The starting design was a nanobody that lay against a largely helical surface of damage-inducible protein DinB from Pedobacter sp., with CDR2 making most of the contacts. Every structure and outcome described here was predicted by computation, and none was measured in an assay.

Target: MPNLFSNQYQLIQESRSVVLDFLETTVKTDIVTPVSAYRAKTISSMLVHITNVYFQWIGNFGLQQQIELFDDYSITQIQMIRSMFEEVDSLVEIFIERYGAHPEHVMAGMISGQGRVDTTVTSLFTHVITHEFHHKGQIMSMMRLIGYIPPDADIIRF

Starting nanobody: QVQLVESGGGLVQPGGSLRLSCVDSRSVSNILSSNWYRQAPGKERELVAALYPLIGGLYADSVKGRFTISRDNAKNTVYLQMRDLKPEDTAVYYCNLKFFGGRGSDPWGQGTQVTVSS

Computed backbone of the complex, before any changes:
Amino acid sequence: MPNLFSNQYQLIQESRSVVLDFLETTVKTDIVTPVSAYRAKTISSMLVHITNVYFQWIGNFGLQQQIELFDDYSITQIQMIRSMFEEVDSLVEIFIERYGAHPEHVMAGMISGQGRVDTTVTSLFTHVITHEFHHKGQIMSMMRLIGYIPPDADIIRF
Amino acid sequence: QVQLVESGGGLVQPGGSLRLSCVDSRSVSNILSSNWYRQAPGKERELVAALYPLIGGLYADSVKGRFTISRDNAKNTVYLQMRDLKPEDTAVYYCNLKFFGGRGSDPWGQGTQVTVSS
């Protein structure tokens, strides 16, 4: 049965698809162009960072897996980044299937660099999807700075 | 229609080992995940292990450290190596594949029975 988390994540995926399609068809190899206003980060490095946050919080913390995170600069081809996000999507689907009926369930564990963390299913899910949208906004700004007019990638689009 | 054939099950004592095989009769690319599920009588089918090209193998808590998923692409075969088997592992084991691009998964096969009893 679809639930609120599943429906919400589909909306996230639709917005992400707009960005990824534009990057693939229009921005192309400029996804590796350093952007000085963002400490010479690249659009590709921001996308890999987003996937690593999903791998760490959903995969390692939430699902108790041992996923090795990627160096943000190690993957620079848009097709490989799409594959990373499909693996993210599969983890999120497993997480929602396991926990989606229990939004206030408390999750506790250790996370490298932070020590012990206690949170809820709702808080963890909200953390990763809002983190993605925070960095999506930065990616849209980076596109403008390197000379592109980005598409409308809001949840409700006109 | 794609057909996946599971094999390698059997009767084993607690603490024993088995290696399950899942042979895909087609030559396929674009695999997102190779998965093993199990279903005990009266229970729902549960994911036991999944293998992803980039992030590797993922495991249910109940089998972590005892089971290892792997794939031999040359033989179009997915393996589940099961060690330190327990009576709770008794179930019919099924494999399936999921594909990149949201194309869904294969239909379930007949599975292979694993029985762990003293």
């Amino acid at each position: 049965m679809p639930n609120l988390f599943s429906n919400q994540y589909q909306l996230i995926q639709e917005s992400r698809s707009v960005v990824l399609d534009f990057l693939e068809t229009t921005v192309k190899t400029d996804i590796v162009t350093p952007v000085s206003a963002y400490r010479a980060k690249t659009i590709s490095s921001m996308l890999v960072h987003i996937t690593n946050v999903y791998f760490q919080w959903i995969g390692n913390f939430g699902l108790q897996q041992q996923i090795e995170l990627f160096d943000d600069y190690s993957i620079t081809q848009i097709q490989m980044i799409r594959s990373m996000f499909e693996e993210v999507d599969s983890l999120v689907e497993i997480f929602i299937e396991r926990y989606g009926a229990h939004p206030e369930h408390v999750m506790a564990g250790m996370i490298s660099g932070q020590g012990r963390v206690d949170t809820t299913v709702t808080s963890l899910f909200t953390h990763v999807i809002t983190h993605e949208f925070h960095h999506k906004g930065q990616i849209m700004s980076m596109m403008r700075l390197i000379g592109y007019i980005p598409p409308d990638a809001d949840i409700i689009r006109f | 229609q794609v057909q996946l054939v599971e094999s390698g099950g059997g009767l084993v004592q607690p603490g024993g080992s088995l290696r399950l095989s899942c042979v895909d009769s087609r030559s396929v690319s674009n695999i997102l995940s190779s998965n093993w599920y199990r279903q005990a009588p009266g229970k729902e089918r549960e994911l036991v292990a999944a293998l992803y090209p980039l992030i590797g193998g993922l495991y249910a808590d109940s089998v972590k450290g005892r089971f290892t998923i792997s794939r031999d692409n040359a033989k179009n075969t997915v393996y589940l190596q099961m060690r330190d088997l327990k009576p709770e592992d008794t179930a019919v084991y099924y494999c399936n594949l999921k594909f990149f691009g949201g194309r869904g998964s294969d239909p379930w096969g007949q599975g292979t029975q694993v029985t762990v009893s003293s």

With each chain numbered sequentially, binder Tyr52, Leu54 and Ile55 gathered around target Glu87, while CDR1 and CDR3 reached target Glu86. In the binder's framework, Leu47 rested on target Ile94 and Asp61 formed a salt bridge with target Arg98. Each step altered the best nanobody so far, called the reference.

The first step, F100Y, changed a CDR3 ring that lay against target Ser83 and Glu86. Predicted binding improved, and the variant became the reference. Tyrosine kept that packing and added a hydrogen bond to target Glu87, so its hydroxyl probably supplied the gain.

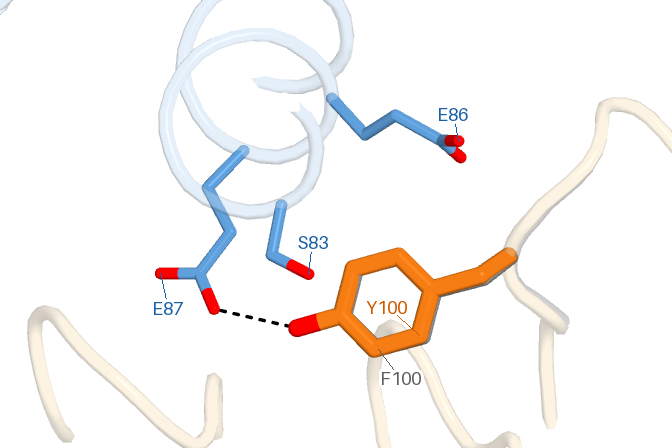
F100Y beside target Ser83, Glu86 and Glu87, with the old side chain gray, the new one orange and target residues blue. Each close-up shows one of several predicted models, with close polar atoms joined by dashes; only those that persist from model to model count as bonds in the text.

Next came L54W and G57N in CDR2. Leu54 had contacted target Ser83, Met84 and Glu87, whereas Gly57 only grazed target Gln65. The predicted effect was strongly negative, and no reliable binding geometry emerged. Tryptophan may have been too bulky, or the loop may have needed glycine's flexibility.

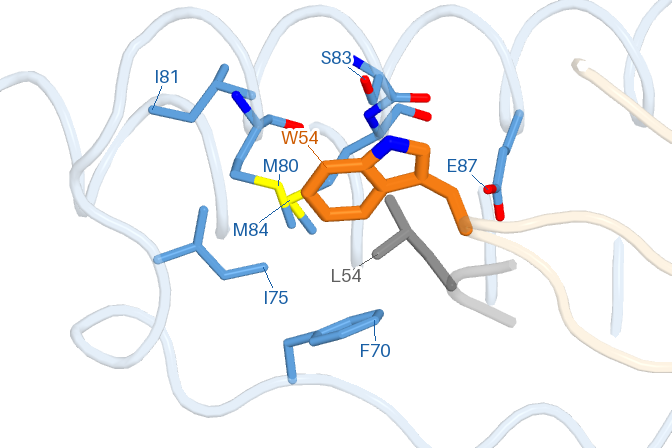
L54W laid onto the reference pose, near target Phe70, Met80, Ser83, Met84 and Glu87.

Y52F and L58I followed, also in CDR2. Tyr52 had touched target Glu87 and Ser90, hydrogen-bonding to the latter, and Leu58 had touched target Gln65 and Leu91. The pair ranked better and was carried forward. Phe52 kept the packing without the hydrogen bond, and Ile58 additionally reached target Ile67. Binder Lys64 gained a hydrogen bond to the backbone of target Leu63, while binder Ile55 stopped packing against target Glu87. A better hydrophobic fit was plausible, though neither substitution could be credited alone.

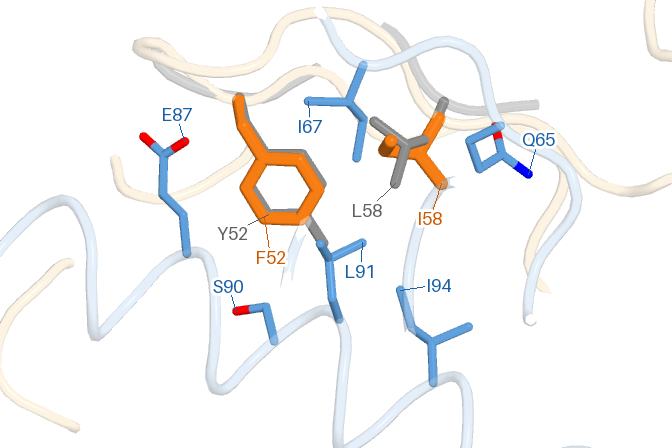
Y52F and L58I with target Gln65, Ile67, Glu87, Ser90, Leu91 and Ile94.

The fourth step combined N30D in CDR1 with P53S in CDR2. Asn30 had no lasting contact, and Pro53 just brushed target Glu87. The modelled interaction got stronger, and both substitutions entered the reference. Asp30 still had no partner, but the Ser53 backbone hydrogen-bonded to target Glu87, plausibly through the amide hydrogen that proline lacks. Binder Phe52 now reached target Ile94, and binder Lys98 made a hydrogen bond to target Ser90 and a salt bridge to target Glu93, although binder Ile55 left target Leu91. Each substitution's share remained unresolved.

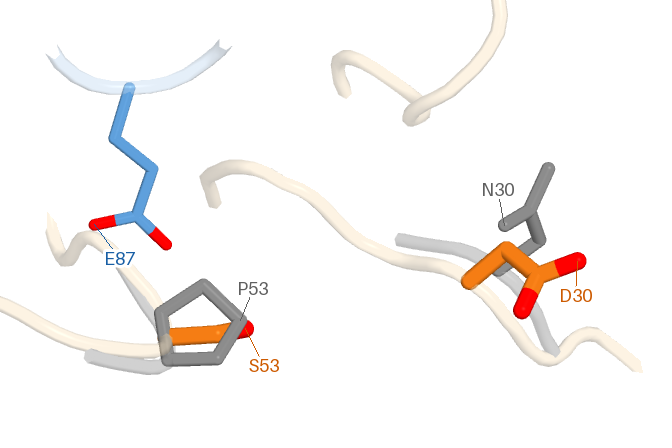
N30D and P53S, with target Glu87.

Y100N replaced the ring that covered target Ser83, Glu86 and Glu87 and hydrogen-bonded to the last. Predicted binding was reduced. Asparagine touched only target Glu86, and binder Phe52 and Lys98 lost their contacts with target Ile94 and Ser90, respectively. The short amide probably could not span the same surface.

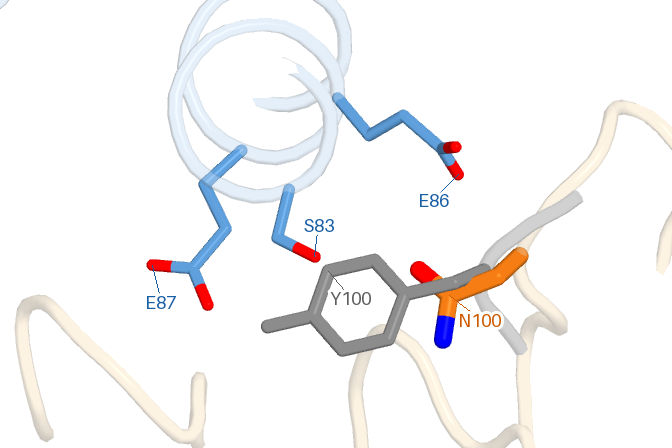
Y100N next to target Ser83, Glu86 and Glu87.

F52S and Y100F then altered two rings, Phe52 over target Glu87, Ser90 and Ile94, and Tyr100 over target Ser83, Glu86 and Glu87. The variant ranked far worse and could not be placed with confidence. Lost packing at binder position 52 and the missing hydroxyl at 100 could both have contributed.

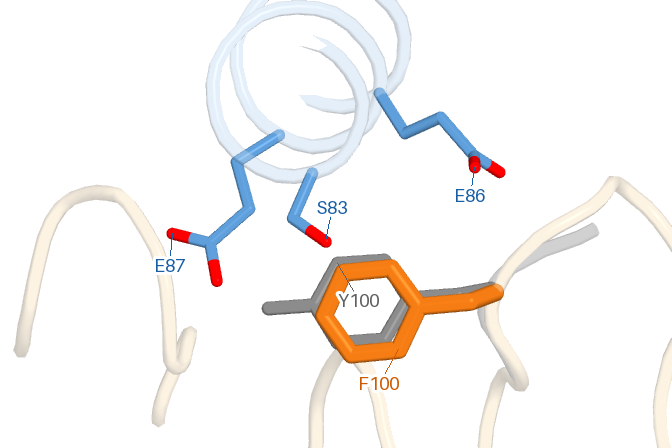
Y100F superimposed on the reference pose, with target Ser83, Glu86 and Glu87.

Another step paired I58L with Y100R. Ile58 had lain against target Gln65, Ile67 and Leu91, and Tyr100 against target Ser83, Glu86 and Glu87. The combination was predicted to be deleterious. Arg100 formed a salt bridge with target Glu86 and a hydrogen bond with target Ser83 but gave up target Glu87, while Leu58 lost target Ile67. Complementary charge apparently did not make up for the lost contacts.

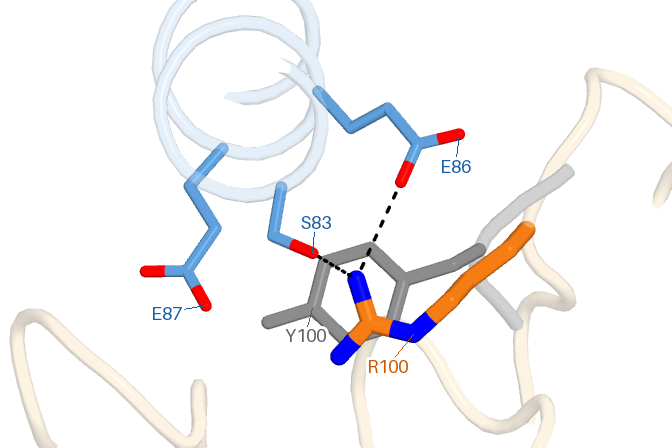
Y100R alongside target Ser83, Glu86 and Glu87.

F52V exchanged the ring resting on target Glu87, Ser90 and Ile94 for a branched aliphatic group. The modelled interaction got much weaker, with no dependable pose. Valine is hydrophobic too, but it probably lacked the reach and flat face needed to cover this stretch of helix.

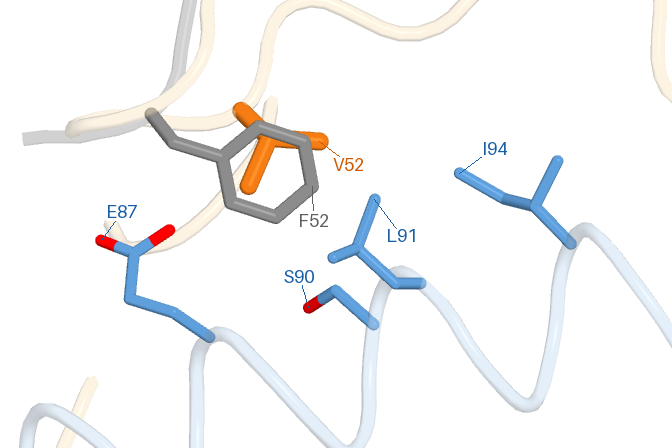
F52V with target Glu87, Ser90, Leu91 and Ile94.

In CDR3, F99V came with G101I. Phe99 had only skimmed target Glu86, to which the Gly101 backbone was hydrogen-bonded. Predicted binding was sharply reduced. Neither new residue held a contact, and binder Tyr100 lost its packing against target Glu87. Either β-branched side chain might have distorted the loop.

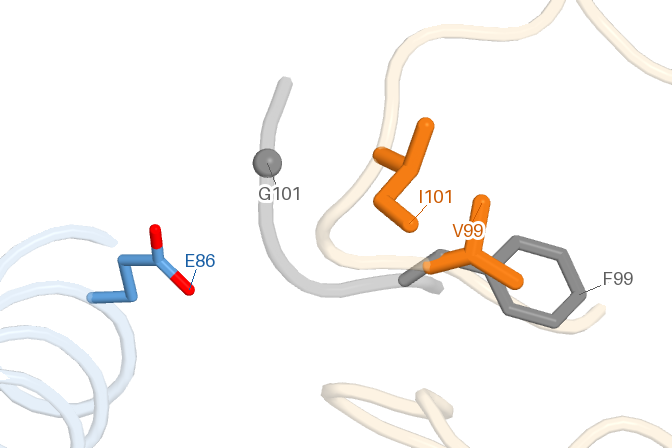
F99V and G101I near target Glu86.

F52E put a carboxylate where phenylalanine had met target Glu87, Ser90 and Ile94. It had a large negative predicted effect. The new glutamate hydrogen-bonded to target Ser90 but sat close to target Glu87, so charge repulsion probably compounded the loss of the ring.

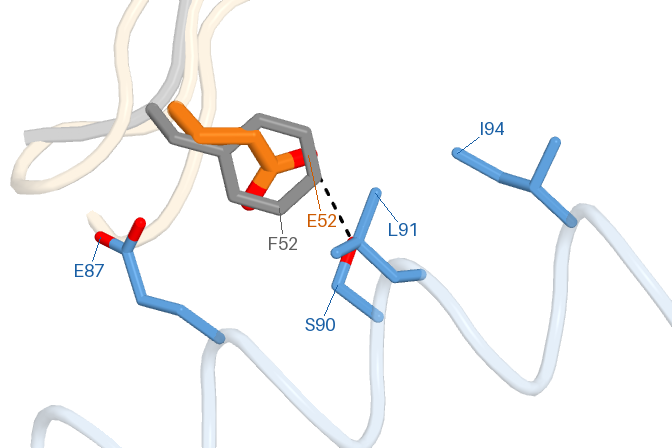
F52E beside target Glu87, Ser90, Leu91 and Ile94.

L54F and I55F changed adjacent CDR2 residues. Leu54 had packed against target Ser83, Met84 and Glu87, and Ile55 against target Phe55 and Ile67. This design ranked worse. Binder Phe54 added target Phe70, Ile75 and Met80, and binder Phe55 added packing with target Glu87 and Leu91 but lost its backbone hydrogen bond. Meanwhile binder Ile58 lost target Ile67 and Leu91, and binder Phe52 lost target Ile94. The larger rings seemed to gain contact at their neighbours' expense.

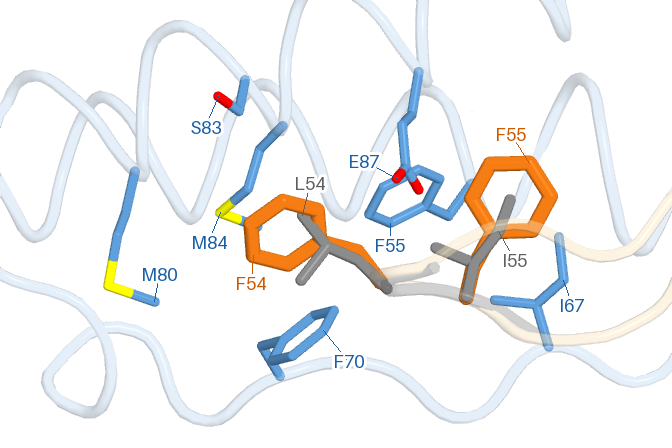
L54F and I55F among target Phe55, Ile67, Phe70, Met80, Met84 and Glu87.

I58Q and Y59G came next. Ile58 had contacted target Gln65, Ile67 and Leu91, and the Tyr59 backbone had hydrogen-bonded to target Gln65. The pair was predicted to be highly deleterious, leaving the binding mode uncertain. A polar group on a hydrophobic patch, a looser backbone, or both could have been responsible.

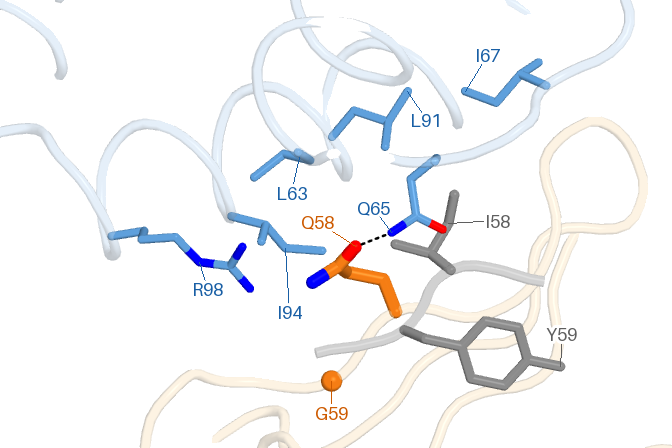
I58Q and Y59G with target Leu63, Gln65, Ile67, Leu91, Ile94 and Arg98.

I55F was then combined with G101K. Ile55 had touched target Phe55 and Ile67, and the Gly101 backbone had bonded to target Glu86. The modelled interaction got weaker. Both positions kept their backbone hydrogen bonds, and the new ring added packing with target Phe70, Glu87 and Leu91. Binder Ile58 again lost target Leu91, suggesting competition for space, although a cost from the lysine could not be excluded.

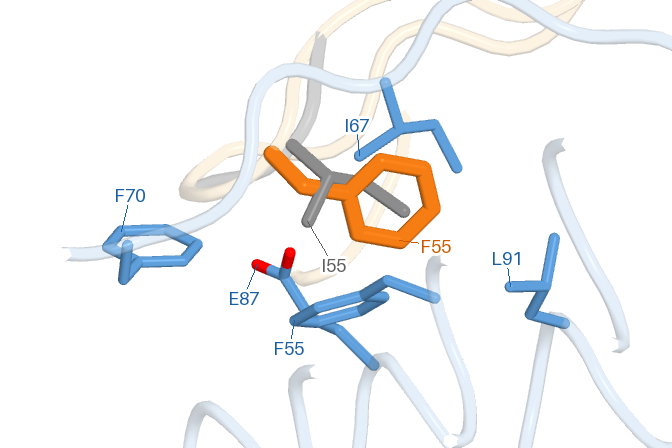
I55F amid target Phe55, Ile67, Phe70, Glu87 and Leu91.

F52H swapped the phenyl ring on target Glu87, Ser90 and Ile94 for an imidazole. Predicted binding was greatly reduced, and the complex had no well-defined arrangement. Aromaticity alone seemed insufficient, perhaps because histidine is smaller and more polar.

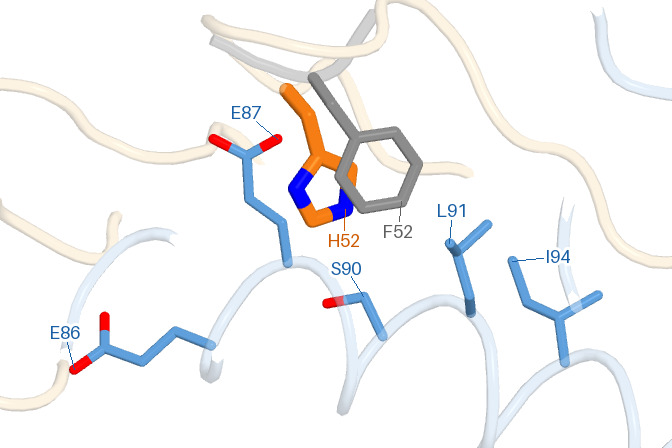
F52H near target Glu86, Glu87, Ser90, Leu91 and Ile94.

G57Q added a side chain to a CDR2 position in marginal contact with target Gln65. It was predicted to be roughly neutral, so the reference stayed. Glutamine made the same glancing contact, while binder Ile55 regained target Leu91 and binder Lys98 lost its bond to target Ser90. Glycine therefore appeared dispensable here.

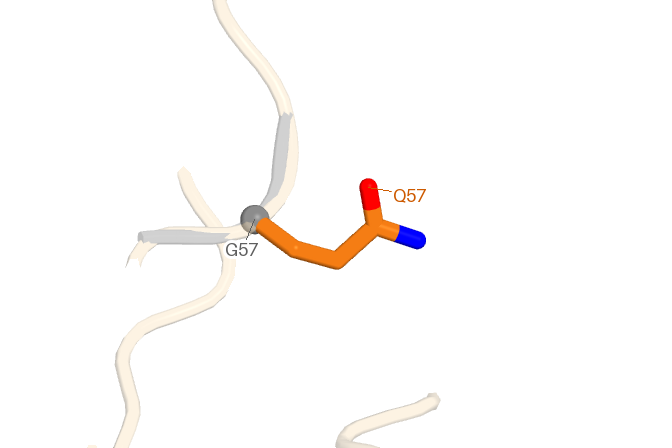
G57Q, with no target residue near enough to be drawn.

L32P in CDR1 was paired with F99N in CDR3. Leu32 had rested on target Glu86 and Glu87, while Phe99 scarcely reached target Glu86. The variant ranked far worse. Neither replacement maintained a contact, and binder Ile58, Lys64 and Lys98 also lost interactions. Proline may have reshaped CDR1, or removing the ring may have unsettled CDR3.

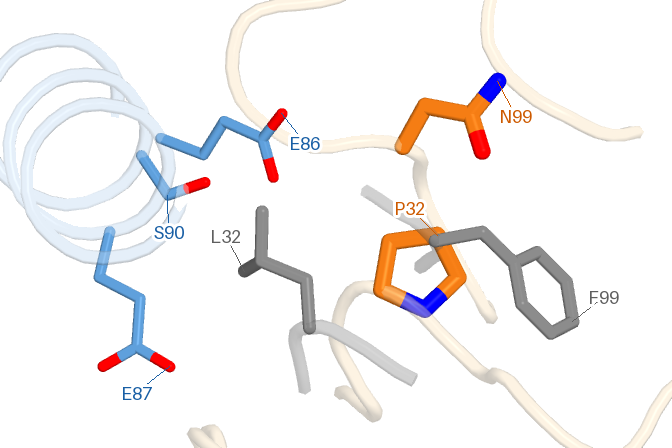
L32P and F99N with target Glu86, Glu87 and Ser90.

The best design overall was the reference from the fourth step, carrying N30D, Y52F, P53S, L58I and F100Y. It ranked far better than the start, and its interface was predicted with confidence.

Final nanobody: QVQLVESGGGLVQPGGSLRLSCVDSRSVSDILSSNWYRQAPGKERELVAALFSLIGGIYADSVKGRFTISRDNAKNTVYLQMRDLKPEDTAVYYCNLKFYGGRGSDPWGQGTQVTVSS

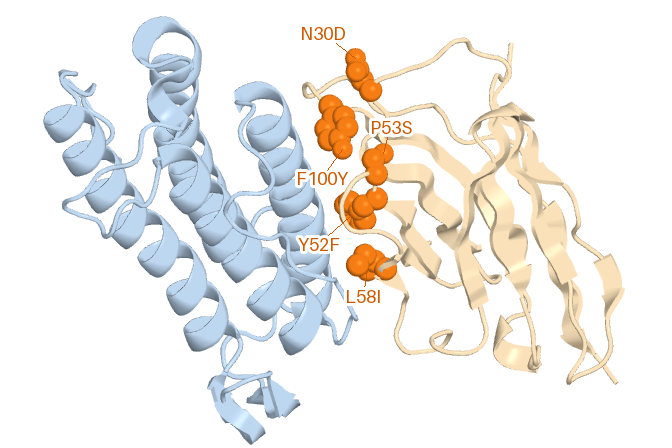
The final complex, with the target pale blue, the binder pale orange and side chains that differ from the start as orange spheres.

For this target, the predictions favor a binder that surrounds target Glu87 with hydrogen bonds, from the backbone of binder residues 53 to 55 and from Tyr100. They favor a large nonpolar ring at binder position 52, where valine, histidine and glutamate were each very costly. Aliphatic side chains suit binder positions 32, 54, 55 and 58, with Ile58 bridging target Ile67 and Leu91. Around that core, the preferred design keeps Gly101 against target Glu86 and pairs binder Lys98 and Asp61 with target Glu93 and Arg98, respectively. The predictions argue against negative charge beside target Glu87, a short side chain at binder position 100 and, on the evidence of paired substitutions, bulky rings at binder positions 54 and 55.